The target is a DUF4440 domain-containing protein from Hymenobacter: MQQQDMAKATACMSKNVRFLVNGEPVMSGRDSVTTYWLKRSFSNTSNLKPTPLQMNSDATMGYGTGYYTYDIKPMANLPKGATGRGSYMIASRKEGAIWQFAYIHLAEDPIKPNK

The starting binder is a nanobody (VHH) of 122 residues: EVQVVESGGGLVQPGGSLRLSCAASGFSFSDERVSMGWYRQAPGNQHERVAIINWASDAYYPDSVKGRFTISRDNAKNTGYLQMNSLKSEDTAVYYCATIYQRTLFNLKEYWGQGTQVTVSS

The site comprises a helix carrying target W37, R40 and S41, a strand carrying Y70 and I72, and several loop segments, including N22 to E24, M75 to K80 and the tail that follows E108. Numbering runs sequentially along each chain rather than by an antibody scheme. All structures and effects on binding described here are computed predictions, with no laboratory measurement behind them. Each round alters the best design so far, the parent. At the outset that is the starting nanobody, which cannot be placed on the target with confidence.

Round 1 tries E32I+N107R, in CDR1 and CDR3, and predicted affinity decreases. Removing an acid and adding an arginine makes the binder more positive, but neither design has a reliable pose, so there are no contacts to explain the result.

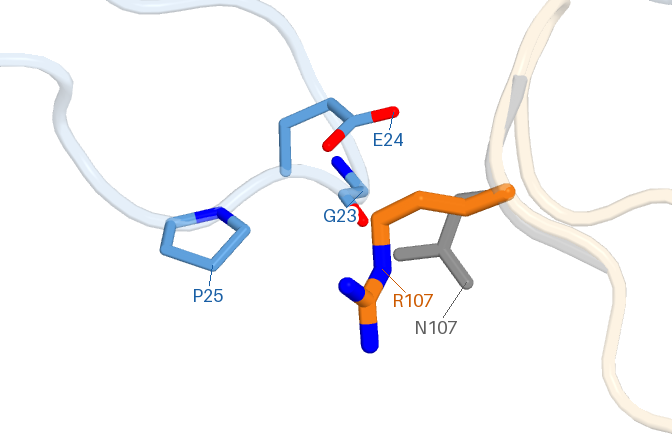
Binder change N107R near target G23, E24 and P25, with the old side chain gray, the new one orange and target residues blue. Throughout, dashed lines are the polar contacts of just the one model drawn; some don't hold up in repeat predictions, and the text doesn't count them.

Round 2, R33Y+W55F+F106Q, alters all three CDRs and outperforms the parent in silico. A defined pose emerges. Binder Y33 and F55 lie against target P110 and P113 respectively, a familiar pairing of aromatic and proline rings. Binder Q106 rests on target W37 and R40 in the helix and hydrogen-bonds to R40, S41 and the W37 backbone, which a phenylalanine side chain could not do. The credit cannot be divided among the changes, and all three carry forward.

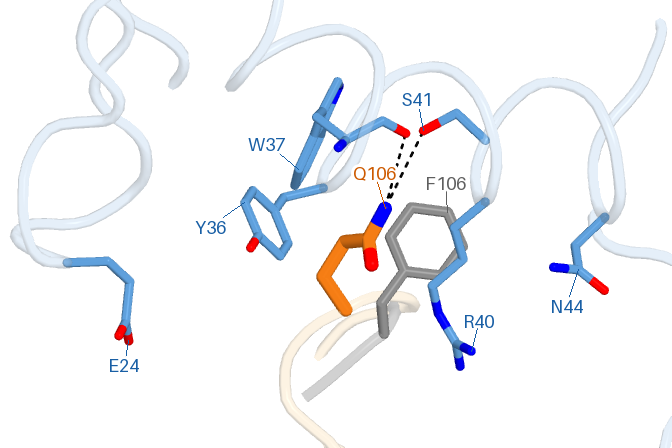
Binder change F106Q among target Y36, W37, R40 and S41.

In round 3, T104W in CDR3 sharply decreases predicted affinity. The parent's threonine sits against target E108, whereas the variant has no dependable placement. The indole is probably too large for the space beside that strand.

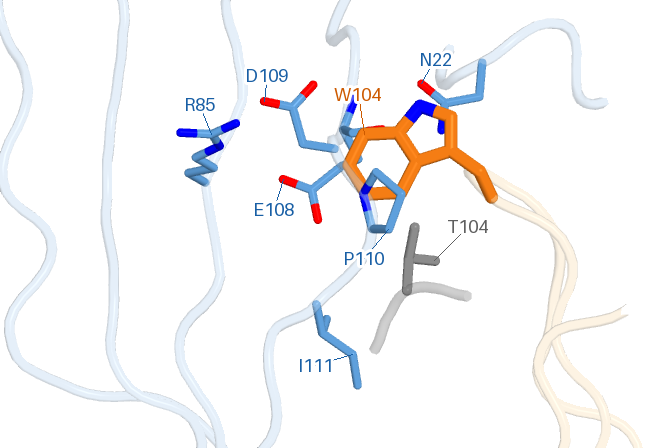
Binder change T104W, laid onto the parent's pose, with target N22, R85 and E108 to I111.

Round 4 combines Y33V+Y60E and underperforms badly in silico. In the parent, Y33 covers target P110, while Y60 in CDR2 lies on target P79 and K80 and hydrogen-bonds to the N114 backbone. With both rings gone, the pose becomes uncertain. Lost packing against the prolines is a plausible cause, though either change could be responsible.

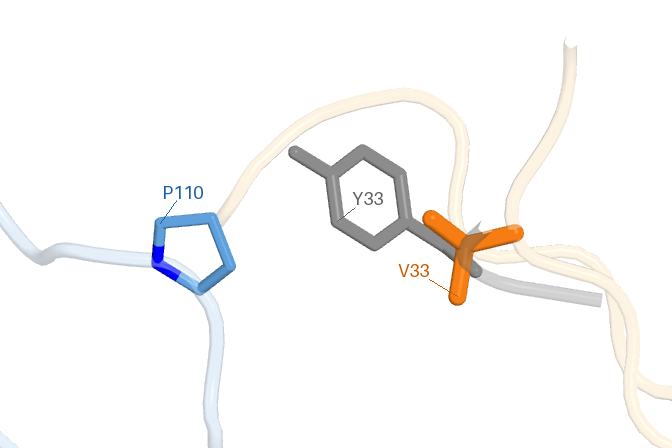
Binder change Y33V, laid onto the parent's pose, beside target P110.

With I52N in round 5, predicted affinity decreases steeply. This CDR2 isoleucine presses against target N77 and P79, and the asparagine variant finds no convincing pose. An amide is likely a poor substitute for hydrocarbon next to the proline ring.

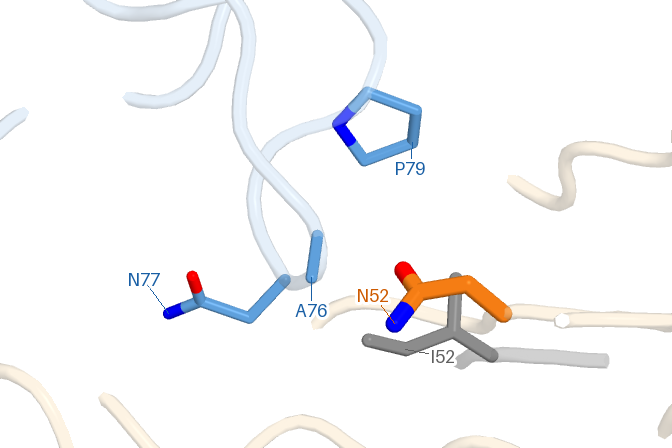
Binder change I52N beside target A76, N77 and P79.

Round 6 puts I52M at the same position and underperforms in silico, though less severely. Again the parent's fit against target N77 and P79 gives way to an unresolved pose. Methionine is nonpolar but longer and more flexible, which suggests that shape matters here along with hydrophobicity.

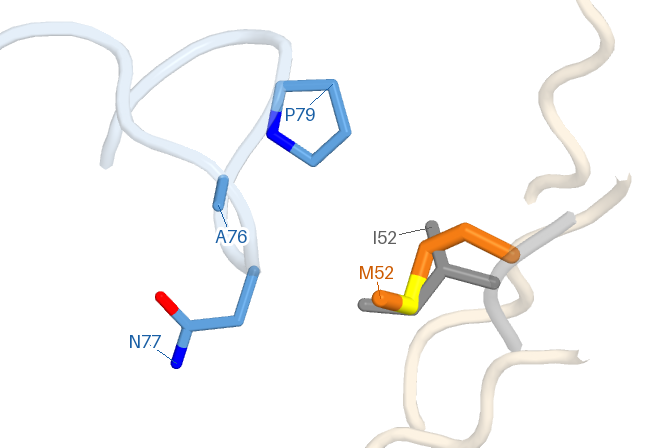
Binder change I52M with target A76, N77 and P79.

Round 7 makes Q102N in CDR3, and the decrease in predicted affinity is large. The glutamine hydrogen-bonds to target N77 and touches I111, spanning two segments of the site. Asparagine offers the same amide on a chain one methylene shorter, and the variant cannot be placed reliably, so reach may be what it lacks.

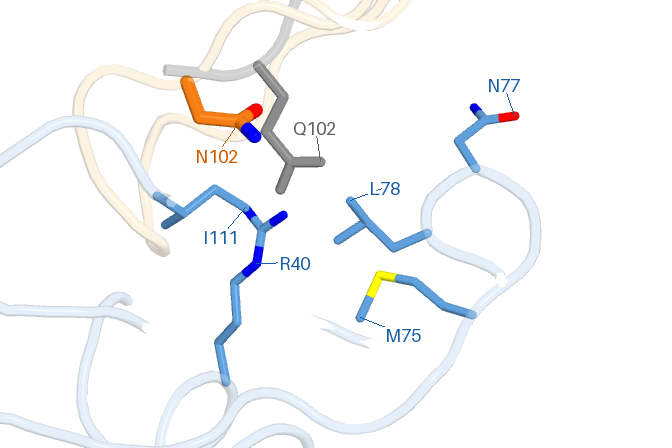
Binder change Q102N among target M75, N77, L78 and I111.

In round 8, F55I+Y60D+R103M underperforms by a wide margin in silico. The parent uses F55 against target P113 and Y60 against P79 and K80. Its R103, in CDR3, lies along target P110, hydrogen-bonds to the E108 backbone and pairs main chain to main chain with I111. The variant disturbs all three positions and has no settled pose, so the blame cannot be assigned to one.

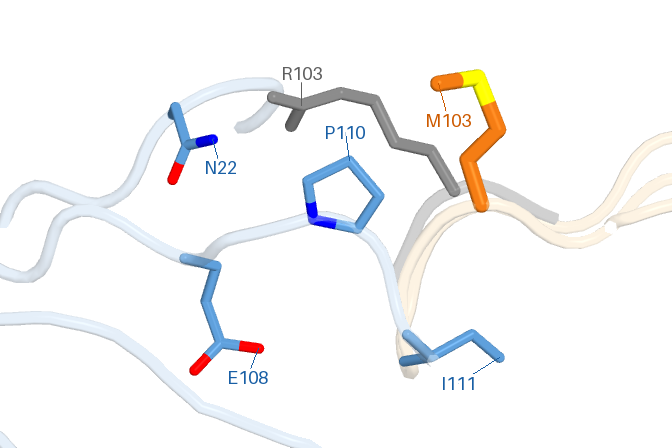
Binder change R103M with target N22, E108, P110 and I111.

Round 9 tests I52L, and predicted affinity is essentially unchanged. Leucine meets target N77 and P79 as isoleucine does, and binder L105 picks up a contact with target M75. A branched aliphatic side chain of the same size seems acceptable, but the parent keeps I52.

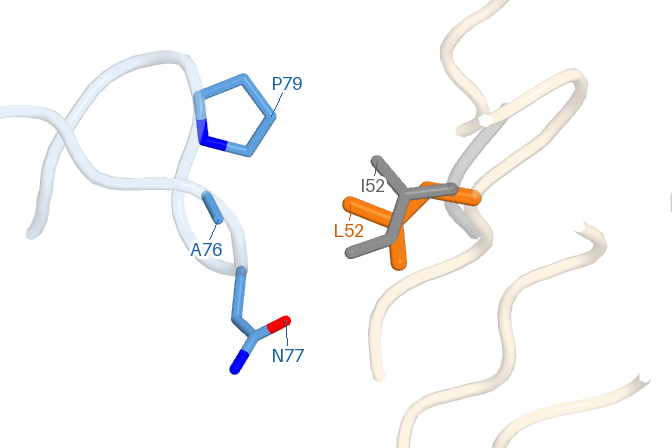
Binder change I52L next to target A76, N77 and P79.

Q102F, in round 10, greatly decreases predicted affinity. The parent's link between target N77 and I111 is replaced by a bulky nonpolar ring, and no trustworthy pose remains. Taken with Q102N, this suggests that the position suits glutamine's particular combination of length, slimness and polarity.

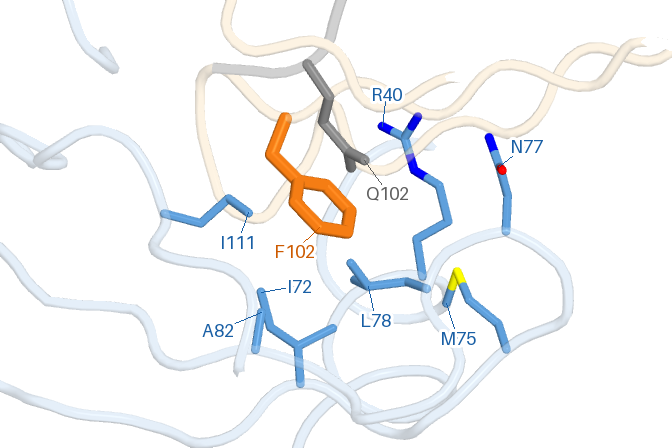
Binder change Q102F among target I72, M75, N77, L78 and I111.

Round 11 introduces T104L, which strongly underperforms in silico. Threonine's contact with target E108 again gives way to an uncertain placement. Leucine and tryptophan are both larger and both lack the hydroxyl, so crowding or lost polarity could account for the two results.

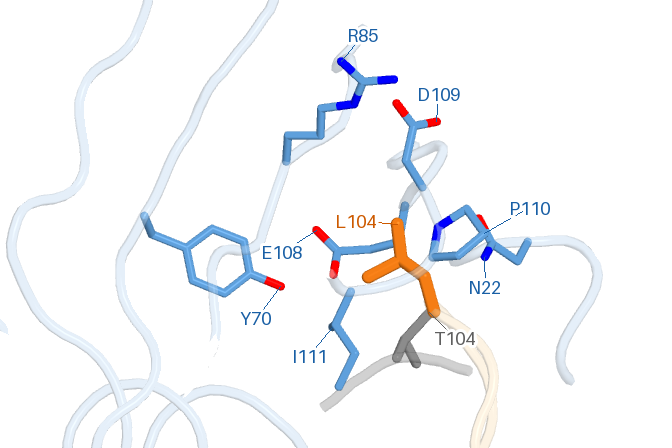
Binder change T104L, laid onto the parent's pose, with target Y70, R85 and E108 to I111.

In round 12 the change is I52V, and predicted affinity increases. Valine keeps the contacts with target N77 and P79, and two binder framework residues join in: Y39 hydrogen-bonds to the target A76 backbone and R49 leans on P79. Binder L105 gives up a contact with target N44. Trimming one carbon may let the target loop settle closer to the framework. V52 is carried forward.

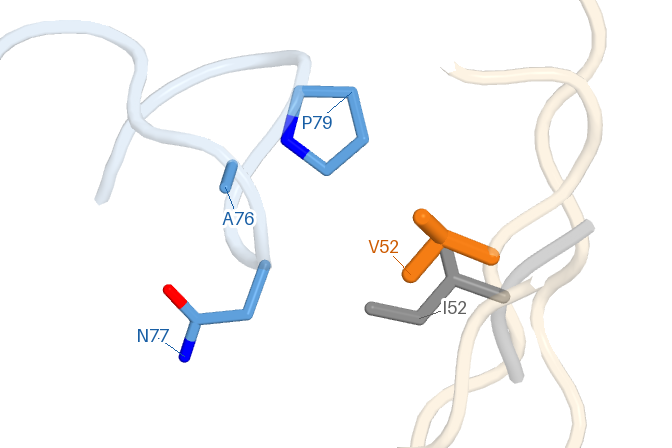
Binder change I52V beside target A76, N77 and P79.

Round 13 brings Y60R+R103N+L105I and a large decrease in predicted affinity. It removes the aromatic ring from target P79 and K80, shortens the side chain along P110, and reshapes binder L105, which touches target I72 and hydrogen-bonds through its backbone to R40. The variant's pose is too uncertain to show which change matters most.

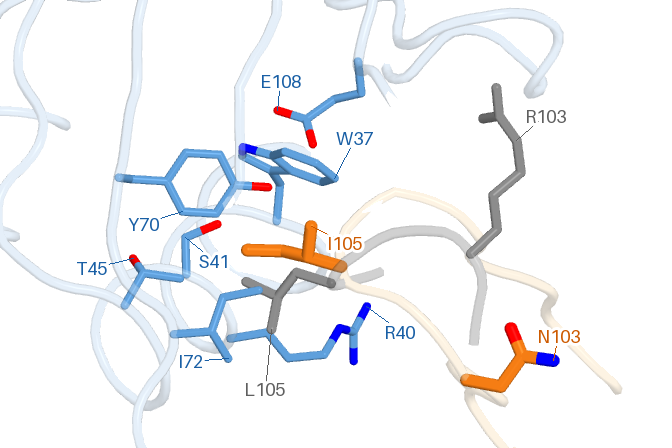
Binder changes R103N+L105I with target W37, R40, Y70, I72 and E108.

Round 14, N54Y in CDR2, underperforms heavily in silico. The asparagine only grazes target P113, yet with tyrosine the binder has no clear placement. A light contact need not mean spare room, and the ring may crowd the neighboring target loops or distort CDR2.

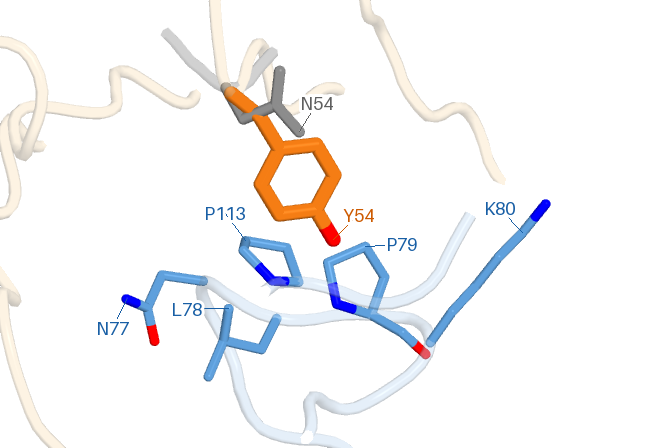
Binder change N54Y near target N77 to K80 and P113.

For round 15, A56E in CDR2 increases predicted affinity. Alanine makes no consistent contact, whereas glutamate reaches target K112 and forms a salt bridge. Binder F55 also gains packing against target I111, and binder R49 gains hydrogen bonds to the target backbone at M75 and A76. The new charge pair is the most direct explanation, and E56 joins the parent.

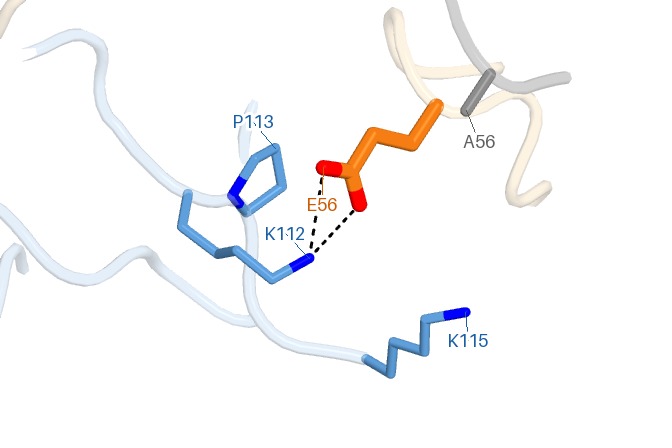
Binder change A56E with target K112, P113 and K115.

Round 16 pairs I100N+L105I in CDR3 and underperforms in silico. Where I100 simply rests on target N77, the asparagine adds a hydrogen bond, and binder Y39 and the A98 backbone also bond to N77. I105 keeps target I72 and adds T45, but lacks leucine's backbone bond to R40. Meanwhile binder Q102 loses target N77 and I111, and Q106 no longer packs against R40. These losses may outweigh the new hydrogen bonds.

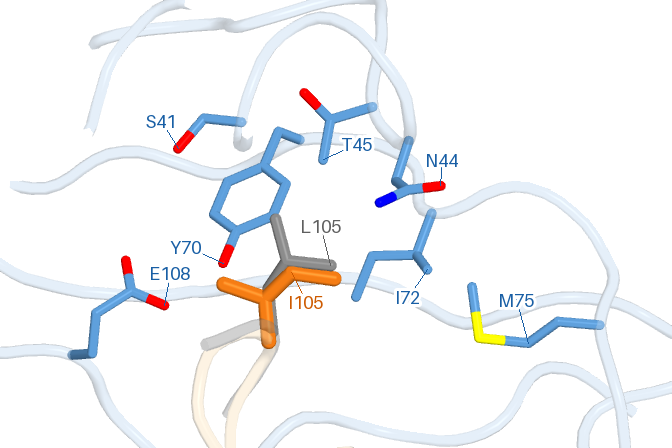
Binder change L105I among target S41, T45, Y70 and I72.

In round 17, I100T+N107P outperforms the parent in silico. Threonine preserves isoleucine's packing against target N77 and adds a hydrogen bond. Binder Y39 and the A98 backbone again bond to N77, although Q102 stops doing so. P107 meets target G23, where asparagine had no lasting contact, and binder L105 gains target S41. Threonine may suit the polar N77 while proline stiffens CDR3, but neither is tested alone. Both are kept.

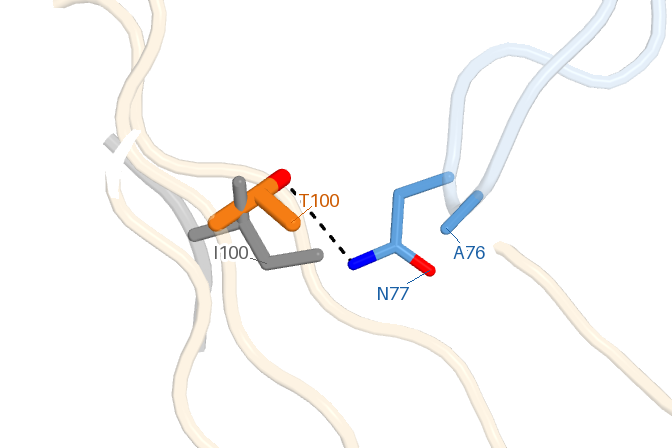
Binder change I100T beside target A76 and N77.

Round 18 tries M36I in CDR1, and predicted affinity decreases drastically. Methionine makes only glancing contact with target N77, too little to explain why the variant loses a reliable pose. A β-branched residue might disturb the nanobody's own packing next to the interface.

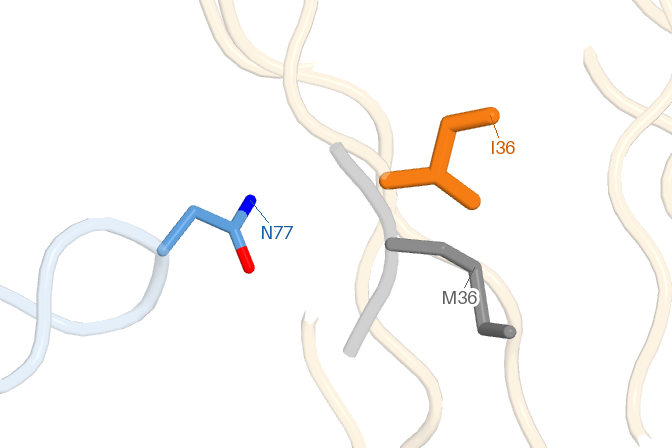
Binder change M36I near target N77.

The best design is therefore the one from round 17, carrying R33Y+I52V+W55F+A56E+I100T+F106Q+N107P. It far outperforms the start in silico, although its predicted interface is only moderately confident.

Its sequence is: EVQVVESGGGLVQPGGSLRLSCAASGFSFSDEYVSMGWYRQAPGNQHERVAVINFESDAYYPDSVKGRFTISRDNAKNTGYLQMNSLKSEDTAVYYCATTYQRTLQPLKEYWGQGTQVTVSS

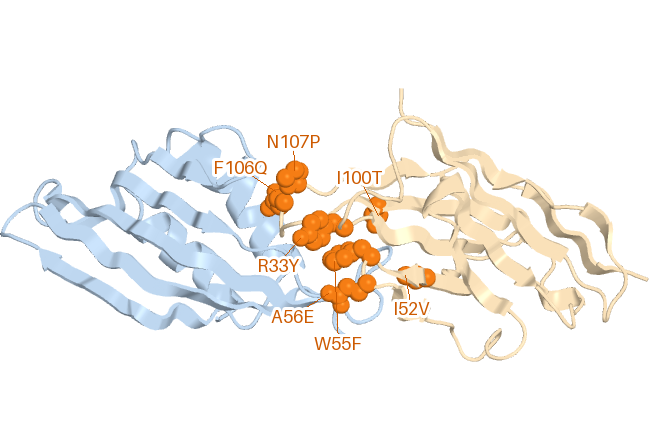
The whole final complex, with the target pale blue, the binder pale orange and side chains that differ from the start as orange spheres.

The predictions favor a binder that holds three parts of this target together. Around target N77 they favor hydrogen-bonding partners, supplied by binder Y39, T100 and the backbones of G37 and A98. The neighboring target P79 takes packing from binder R49, Y60 and a compact aliphatic residue at 52, where valine does best.

Along the target's tail, the preferred design sets aromatic rings at binder 33 and 55 against P110 and P113, and an acid at 56 opposite K112. Binder Q102 and the R103 backbone engage target I111, with the small T104 against E108. At the helix, binder Q106 supplies an amide for target R40 and S41, while L105 provides nonpolar packing among W37, Y70 and I72. Nearby, binder P107 rests on target G23. Of the retained changes, only I52V and A56E are shown to help the prediction on their own.

The models disfavor bulky replacements at binder 54 and 104, asparagine or methionine at 52, a shorter or aromatic side chain at 102, and isoleucine at 36. Every combination that puts a charge at 60, replaces R103 or swaps L105 for isoleucine also underperforms in silico, so those residues are best preserved, although their individual contributions remain untested.